The binder studied here covers a surface of N-(5'-phosphoribosyl)anthranilate isomerase built mostly from loops, where charged side chains and exposed backbone groups lie among aromatic and aliphatic residues. All structures and outcomes below are computed predictions, and none has been tested in the laboratory.

Target sequence: MRIRVKICGITRLEDAMAAVQHGADAIGFILWPQSERYISPEEAGRIVKCLPPFVRAVGVYVNPDKSWVEETSATAGLDLLQFHGDESADFCSRFHLPYIKAVRVRDGLDLLQYAQHYAGARGLLLDAYTAGIPGGTGHVFDWKLIPAELPLPWILSGGLHPGNITDAIGQTHLSAIDVSSGVEVAKGIKDVNKISAFMQRVRSCEDVRSS

Starting binder, a 66-residue minibinder: VSPSLAPLNKPTPEESAEEEGLTDYEKLQAKKARMKRRGATEEEIEEDERIFNRYYERHGYYPFHI

The predicted pose of the binder on its target:
Amino acid sequence: MRIRVKICGITRLEDAMAAVQHGADAIGFILWPQSERYISPEEAGRIVKCLPPFVRAVGVYVNPDKSWVEETSATAGLDLLQFHGDESADFCSRFHLPYIKAVRVRDGLDLLQYAQHYAGARGLLLDAYTAGIPGGTGHVFDWKLIPAELPLPWILSGGLHPGNITDAIGQTHLSAIDVSSGVEVAKGIKDVNKISAFMQRVRSCEDVRSS
Amino acid sequence: VSPSLAPLNKPTPEESAEEEGLTDYEKLQAKKARMKRRGATEEEIEEDERIFNRYYERHGYYPFHI
Repeated sequence: MRIRVKICGITRLEDAMAAVQHGADAIGFILWPQSERYISPEEAGRIVKCLPPFVRAVGVYVNPDKSWVEETSATAGLDLLQFHGDESADFCSRFHLPYIKAVRVRDGLDLLQYAQHYAGARGLLLDAYTAGIPGGTGHVFDWKLIPAELPLPWILSGGLHPGNITDAIGQTHLSAIDVSSGVEVAKGIKDVNKISAFMQRVRSCEDVRSS
Repeated sequence: VSPSLAPLNKPTPEESAEEEGLTDYEKLQAKKARMKRRGATEEEIEEDERIFNRYYERHGYYPFHI
């Protein structure tokens, strides 16, 4: 089964085109102005107009106003919304576009209850990022804690890069991946060689997977 | 939402490299200093910090990965 890949945090046309040329299924744009990877909706729209058919344009938001989502998604020409804050299921369902909901993954998380709560989502994005701060657990997230089956499709995100993606695919039944910093040279600037290596490893893993 | 602050937030590749390995608190101080150097007002810097601190209060870390 084909594993779907989103390259997120795109701020430049050449990086979007490199991602697509190497087989990315989706491009992510951070429409949260506080992000160091922010791109304006107008600039994102210029990139979106250059994408070939069937590539998804995904907007990423953190606790946005409703009007911000409506205005920026229209301007950029987005296909899918990603809500990465504390947005309620009710809020996320108020738009004409489909959405995915990011969930912070940690010990004790009840992913089945989250999937039931966000049943209107196209999927859950499991953010496995672990900060090295005192409030962080100090643990490397154990991908084996992700259930084999959820009532929603799910996307693995957080800390992925060419060096660990084969292990992540081998330890889980993921059908979709999100990567940002793991294929960058700097925040919001992608490295085409890392994109190529990442995608090549993903496609190699598909050949040996059982469904 | 303050879209006018977004260009003031983005580190250069050199700044990104310098900030690698910093704690989240140190990364926040670096972000504030960068905004100030690029002409942000104290009010703009404080608002940006309040937003980052609210995220921290809810999630237990600053959202530098987003």

Every mutation is in the binder, and each mutant is compared with the parent sequence, meaning the best design so far.

## Mutant 1: Y55S and I66K

Combining Y55S in helix 4 with I66K at the C-terminus is predicted to be severely damaging. In the parent sequence, both side chains rest against the target's Val62, and Ile66 also meets its His84. The mutant cannot be placed reliably on the target. Removing a ring and bringing a charge to this nonpolar patch could each be responsible.

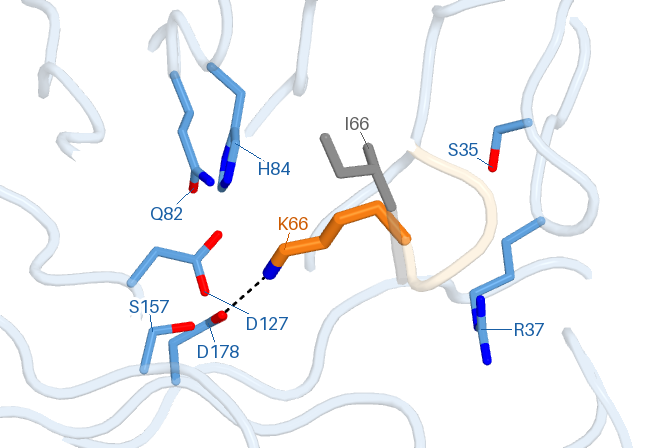
I66K near target Ser35, Arg37, His84 and Asp127, with the old side chain in gray, the new in orange and target residues in blue. Only one of the repeated predictions is pictured each time, with dashes for its possible hydrogen bonds; the discussion ignores those that don't recur across predictions.

## Mutant 2: S16D and K31R

With S16D in helix 2 and K31R in helix 3, the predicted effect is positive. Asp16 keeps serine's contact with target Ala186 and adds a salt bridge and a hydrogen bond to target Lys187. Arg31 retains lysine's hydrogen bond to the backbone of target Gln34 and gains a salt bridge with target Glu36. Both complement a nearby charge, so either could account for the gain. The pair enters the parent sequence.

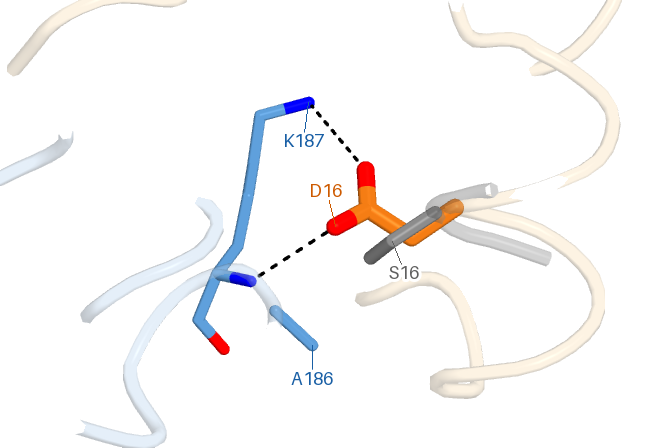
S16D beside target Ala186 and Lys187.

## Mutant 3: Y61E

Y61E, in the C-terminal loop, is predicted to be tolerated, without benefit. Tyrosine lies against the target's Arg104 and Tyr129, whereas glutamate forms a salt bridge with that arginine and a hydrogen bond to the backbone of target Ala131. Polar bonds seem to make up for the lost ring, and Tyr61 stays.

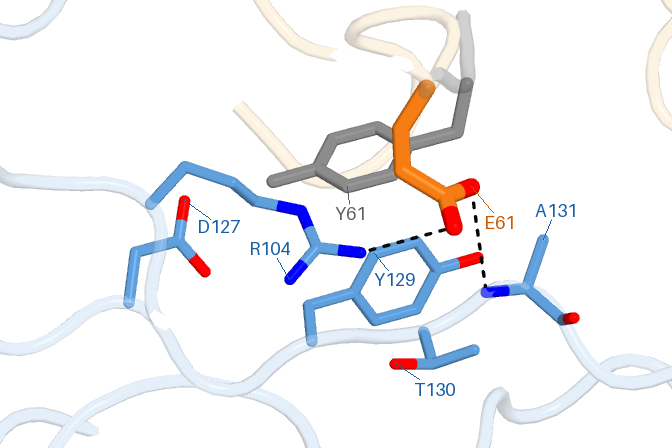
Y61E with target Arg104, Tyr129 and Ala131.

## Mutant 4: D24N and R31I

The predicted effect of D24N and R31I, both in helix 3, is negative. Asp24 only grazes the target, and asparagine makes no lasting contact. Isoleucine at 31 can form neither the hydrogen bond to target Gln34 nor the salt bridge to target Glu36, although binder Lys27 now pairs with that glutamate. Losing the arginine is the likelier cause, but the mutations are not separated here.

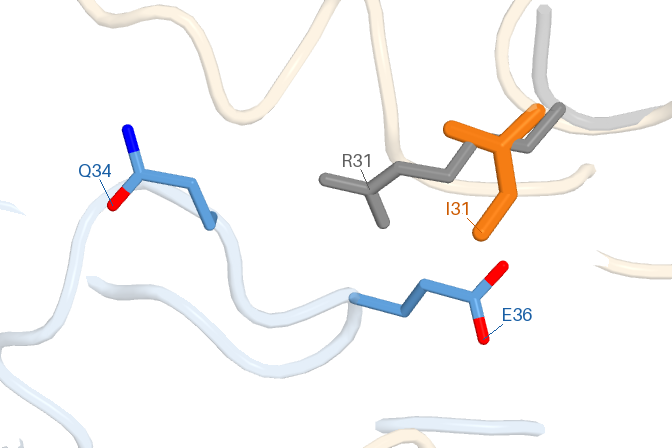
R31I near target Gln34 and Glu36.

## Mutant 5: P13W and R31Y

P13W in helix 2, together with R31Y, is predicted to be highly damaging. The parent's Pro13 sits against target Ala186, and its Arg31 bonds to target Gln34 and Glu36. No dependable binding arrangement emerges for the mutant. Tryptophan may be too bulky, and tyrosine lacks arginine's charge, but their shares of the loss are unknown.

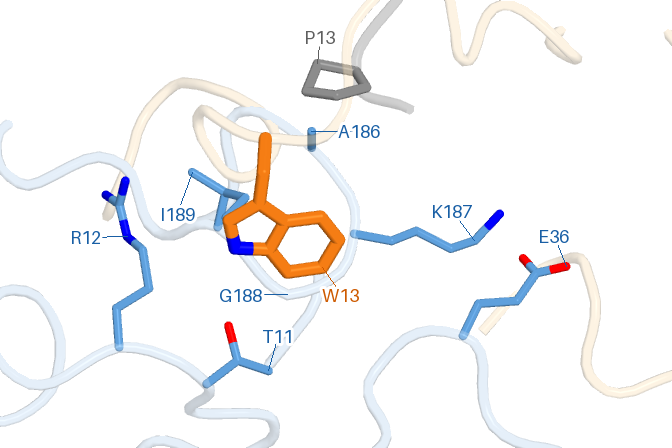
P13W overlaid on the parent's pose, near target Ala186, Lys187 and Ile189.

## Mutant 6: D16E and F52Y

For D16E in helix 2 and F52Y in helix 4, the predicted effect is neutral. Glu16 still hydrogen-bonds to the backbone of target Lys187 but loses the salt bridge. Tyr52 keeps the ring contact with target Gln34 and adds a hydrogen bond to its backbone. These small changes may cancel, and neither is kept.

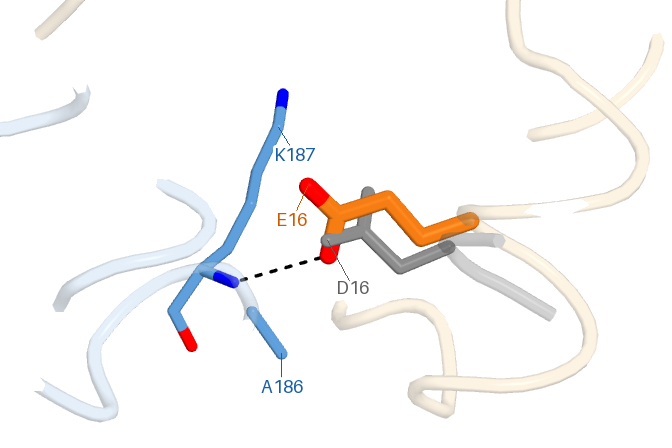
D16E beside target Ala186 and Lys187.

## Mutant 7: P13E and Y61E

Pairing P13E with Y61E is predicted to be tolerated, leaving the parent sequence in place. Glu13 touches target Ala186 as proline does, and Glu61 again trades ring contacts for a salt bridge with target Arg104. Since Y61E alone is also neutral, position 13 apparently does not require proline.

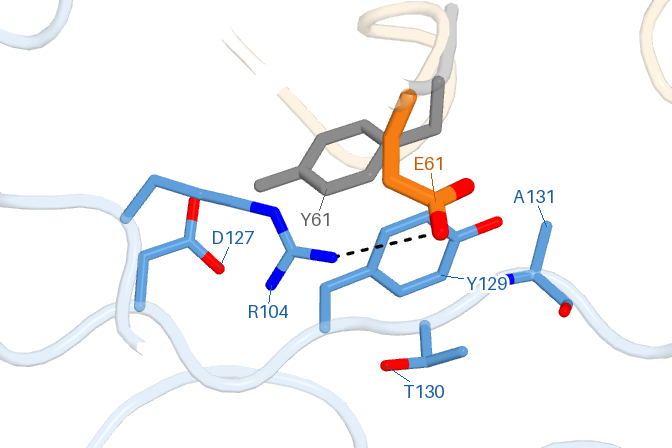
Y61E among target Arg104, Tyr129, Thr130 and Ala131.

## Mutant 8: R31H

On its own, R31H has a strongly negative predicted effect. Histidine hydrogen-bonds to target Glu36, but both the salt bridge and the bond to the backbone of target Gln34 disappear. Binder Glu19 also ends up near the like-charged Glu36. Histidine is shorter and mostly uncharged, which suggests that this site needs reach and positive charge, qualities that isoleucine and tyrosine do not combine either.

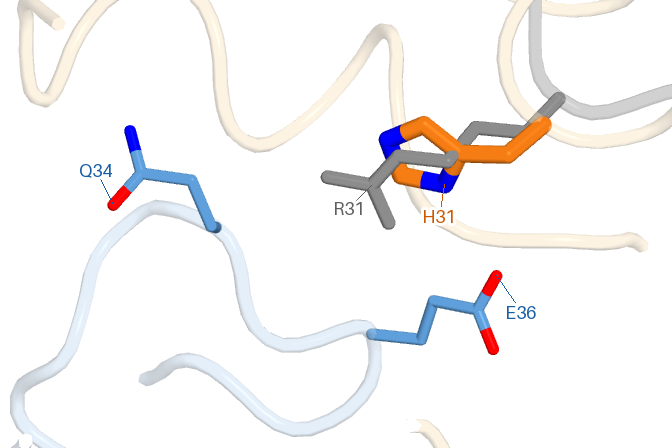
R31H facing target Gln34 and Glu36.

## Mutant 9: Y62R and F64M

Two mutations in the C-terminal loop, Y62R and F64M, are predicted to be damaging together. Tyr62 has no stable target contact, and arginine merely brushes target Tyr129. Phe64 leans on target Glu36 and hydrogen-bonds through its backbone to target Arg37, while methionine keeps only faint contacts. Several contacts near the binder's N-terminus also vanish. Either mutation might unsettle the loop.

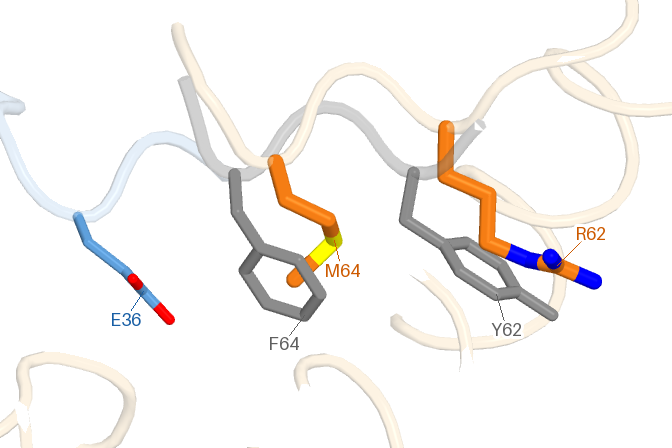
F64M and Y62R, with target Glu36.

## Mutant 10: F64L

F64L is predicted to make little difference. Leucine gives up the contact with target Glu36 but preserves the backbone hydrogen bond to target Arg37, suggesting that the main chain matters more here than the ring. Binder Asp16 also loses its salt bridge, with no net penalty. Phe64 is retained.

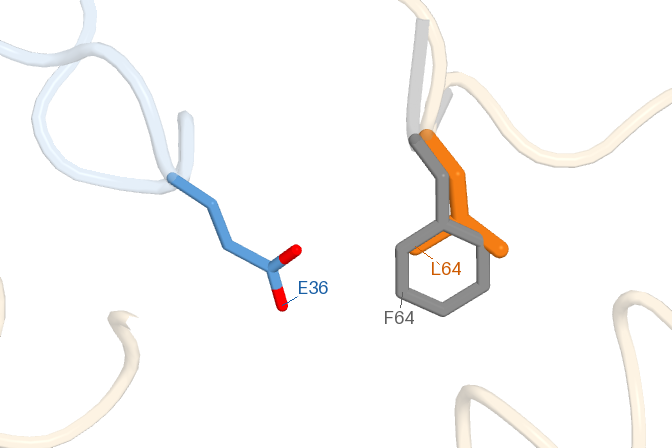
F64L next to target Glu36.

## Mutant 11: L5I and Y55W

L5I in helix 1 and Y55W in helix 4 are jointly predicted to be advantageous. Leu5 makes no sustained contact, whereas isoleucine lightly touches target Pro33 and Gln34. Trp55 meets target Val62 as tyrosine does, and its larger ring may cover that nonpolar surface better. The contacts do not show which mutation helps more. Both are carried forward.

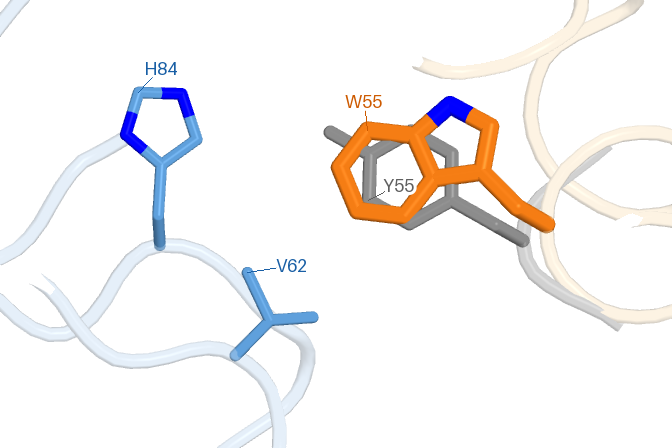
Y55W beside target Val62 and His84.

## Mutant 12: S2N

For S2N, in the N-terminal loop, the predicted effect is positive. Serine and asparagine both just skim target Pro33, so direct contact does not explain the gain. However, binder Val1 now reaches target Trp68, and binder Ile5 settles against target Pro33. Asparagine may help position the start of helix 1. This mutant becomes the parent sequence.

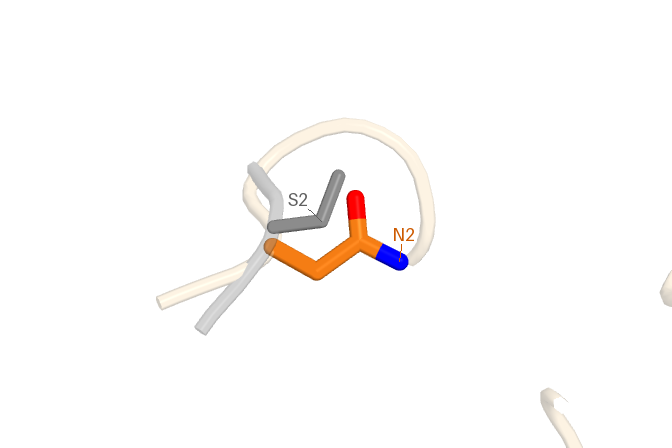
S2N, with no target residue near enough to be drawn.

## Mutant 13: I66W

At the C-terminus, I66W is predicted to be damaging. Tryptophan keeps isoleucine's backbone hydrogen bonds and its contacts with target Trp32, Val62 and His84, and extends to target Ile30 and Val60. Yet binder His65 loses its hydrogen bond to target Asp127, and binder Tyr61 leaves target Arg104. The bulky ring probably displaces its neighbors, a reminder that more contacts need not mean a better fit.

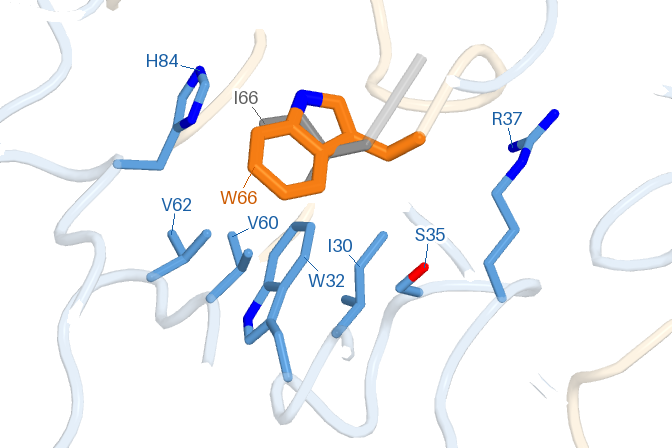
I66W among target Ile30, Trp32, Val60, Val62 and His84.

## Mutant 14: K10Y

K10Y, in the loop between helices 1 and 2, has a sharply negative predicted effect. Both lysine and tyrosine lie against target Glu36, so the contacts leave the drop unexplained. Loss of positive charge beside that acid is one possibility.

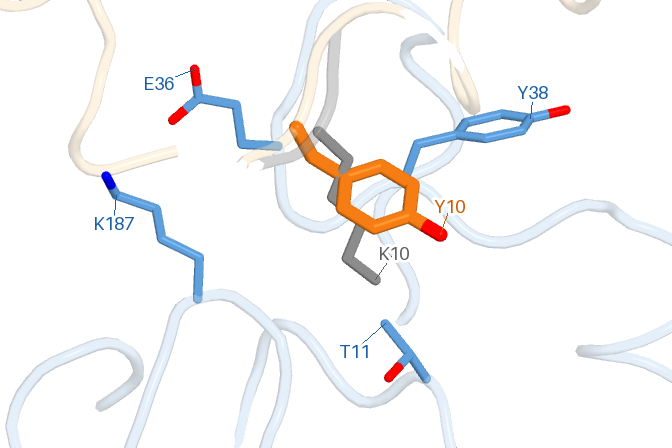
K10Y near target Glu36, Tyr38 and Lys187.

## Mutant 15: I5L and P11K

Reversing an earlier change with I5L, alongside P11K in the loop after helix 1, is predicted to be very damaging. Leu5 loses isoleucine's contact with target Pro33. Lys11 adds a salt bridge to target Glu36, which proline only touches, but approaches the like-charged target Lys187. Binder Lys10 loses its contact with that glutamate, and binder Asp16 its salt bridge. Repulsion, a more flexible loop and looser helix 1 contacts may all contribute.

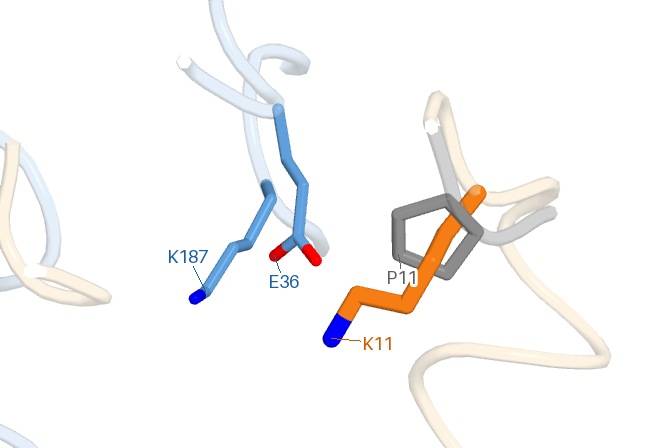
P11K with target Glu36 and Lys187.

## The final design

The best design is mutant 12, which carries S2N, L5I, S16D, K31R and Y55W. It is predicted to be a large improvement on the starting binder, with a confidently modelled interface.

Final sequence: VNPSIAPLNKPTPEEDAEEEGLTDYEKLQARKARMKRRGATEEEIEEDERIFNRWYERHGYYPFHI

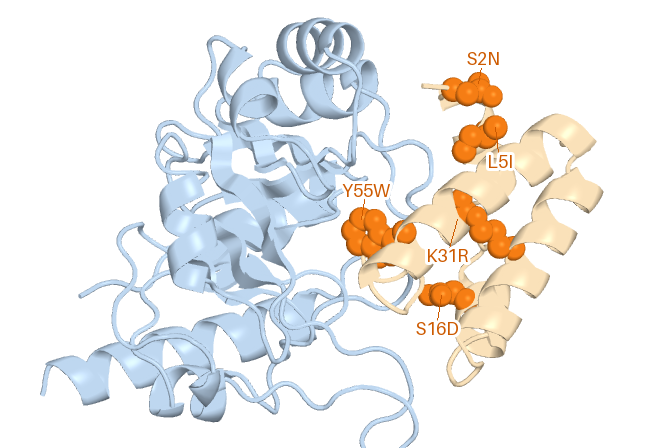
The whole final complex, with the target in pale blue, the binder in pale orange and side chains that differ from the start as orange spheres.

## What this target wants

The predictions favor positive charge around target Glu36. Binder Arg31 has the clearest support, with Arg34 forming a second salt bridge and Lys10 lying alongside. They also favor an acidic residue at binder position 16, facing target Lys187, though the evidence comes from paired mutations and the salt bridge itself appears dispensable.

Target Val62 appears to suit a large aromatic at binder position 55 and a moderately sized hydrophobe at 66. Binder residues 64 to 66 hold target Ser35 and Arg37 through backbone hydrogen bonds, while Asn2 and Ile5 accompany closer N-terminal contact with target Pro33 and Trp68. Binder positions 13 and 61 accept glutamate, and 64 accepts leucine.

The predictions argue against short or uncharged residues at binder position 31, tyrosine at 10 and tryptophan at 66. Serine at 55, lysine at 11 or 66 and tryptophan at 13 also call for caution, though each is tested only alongside another mutation.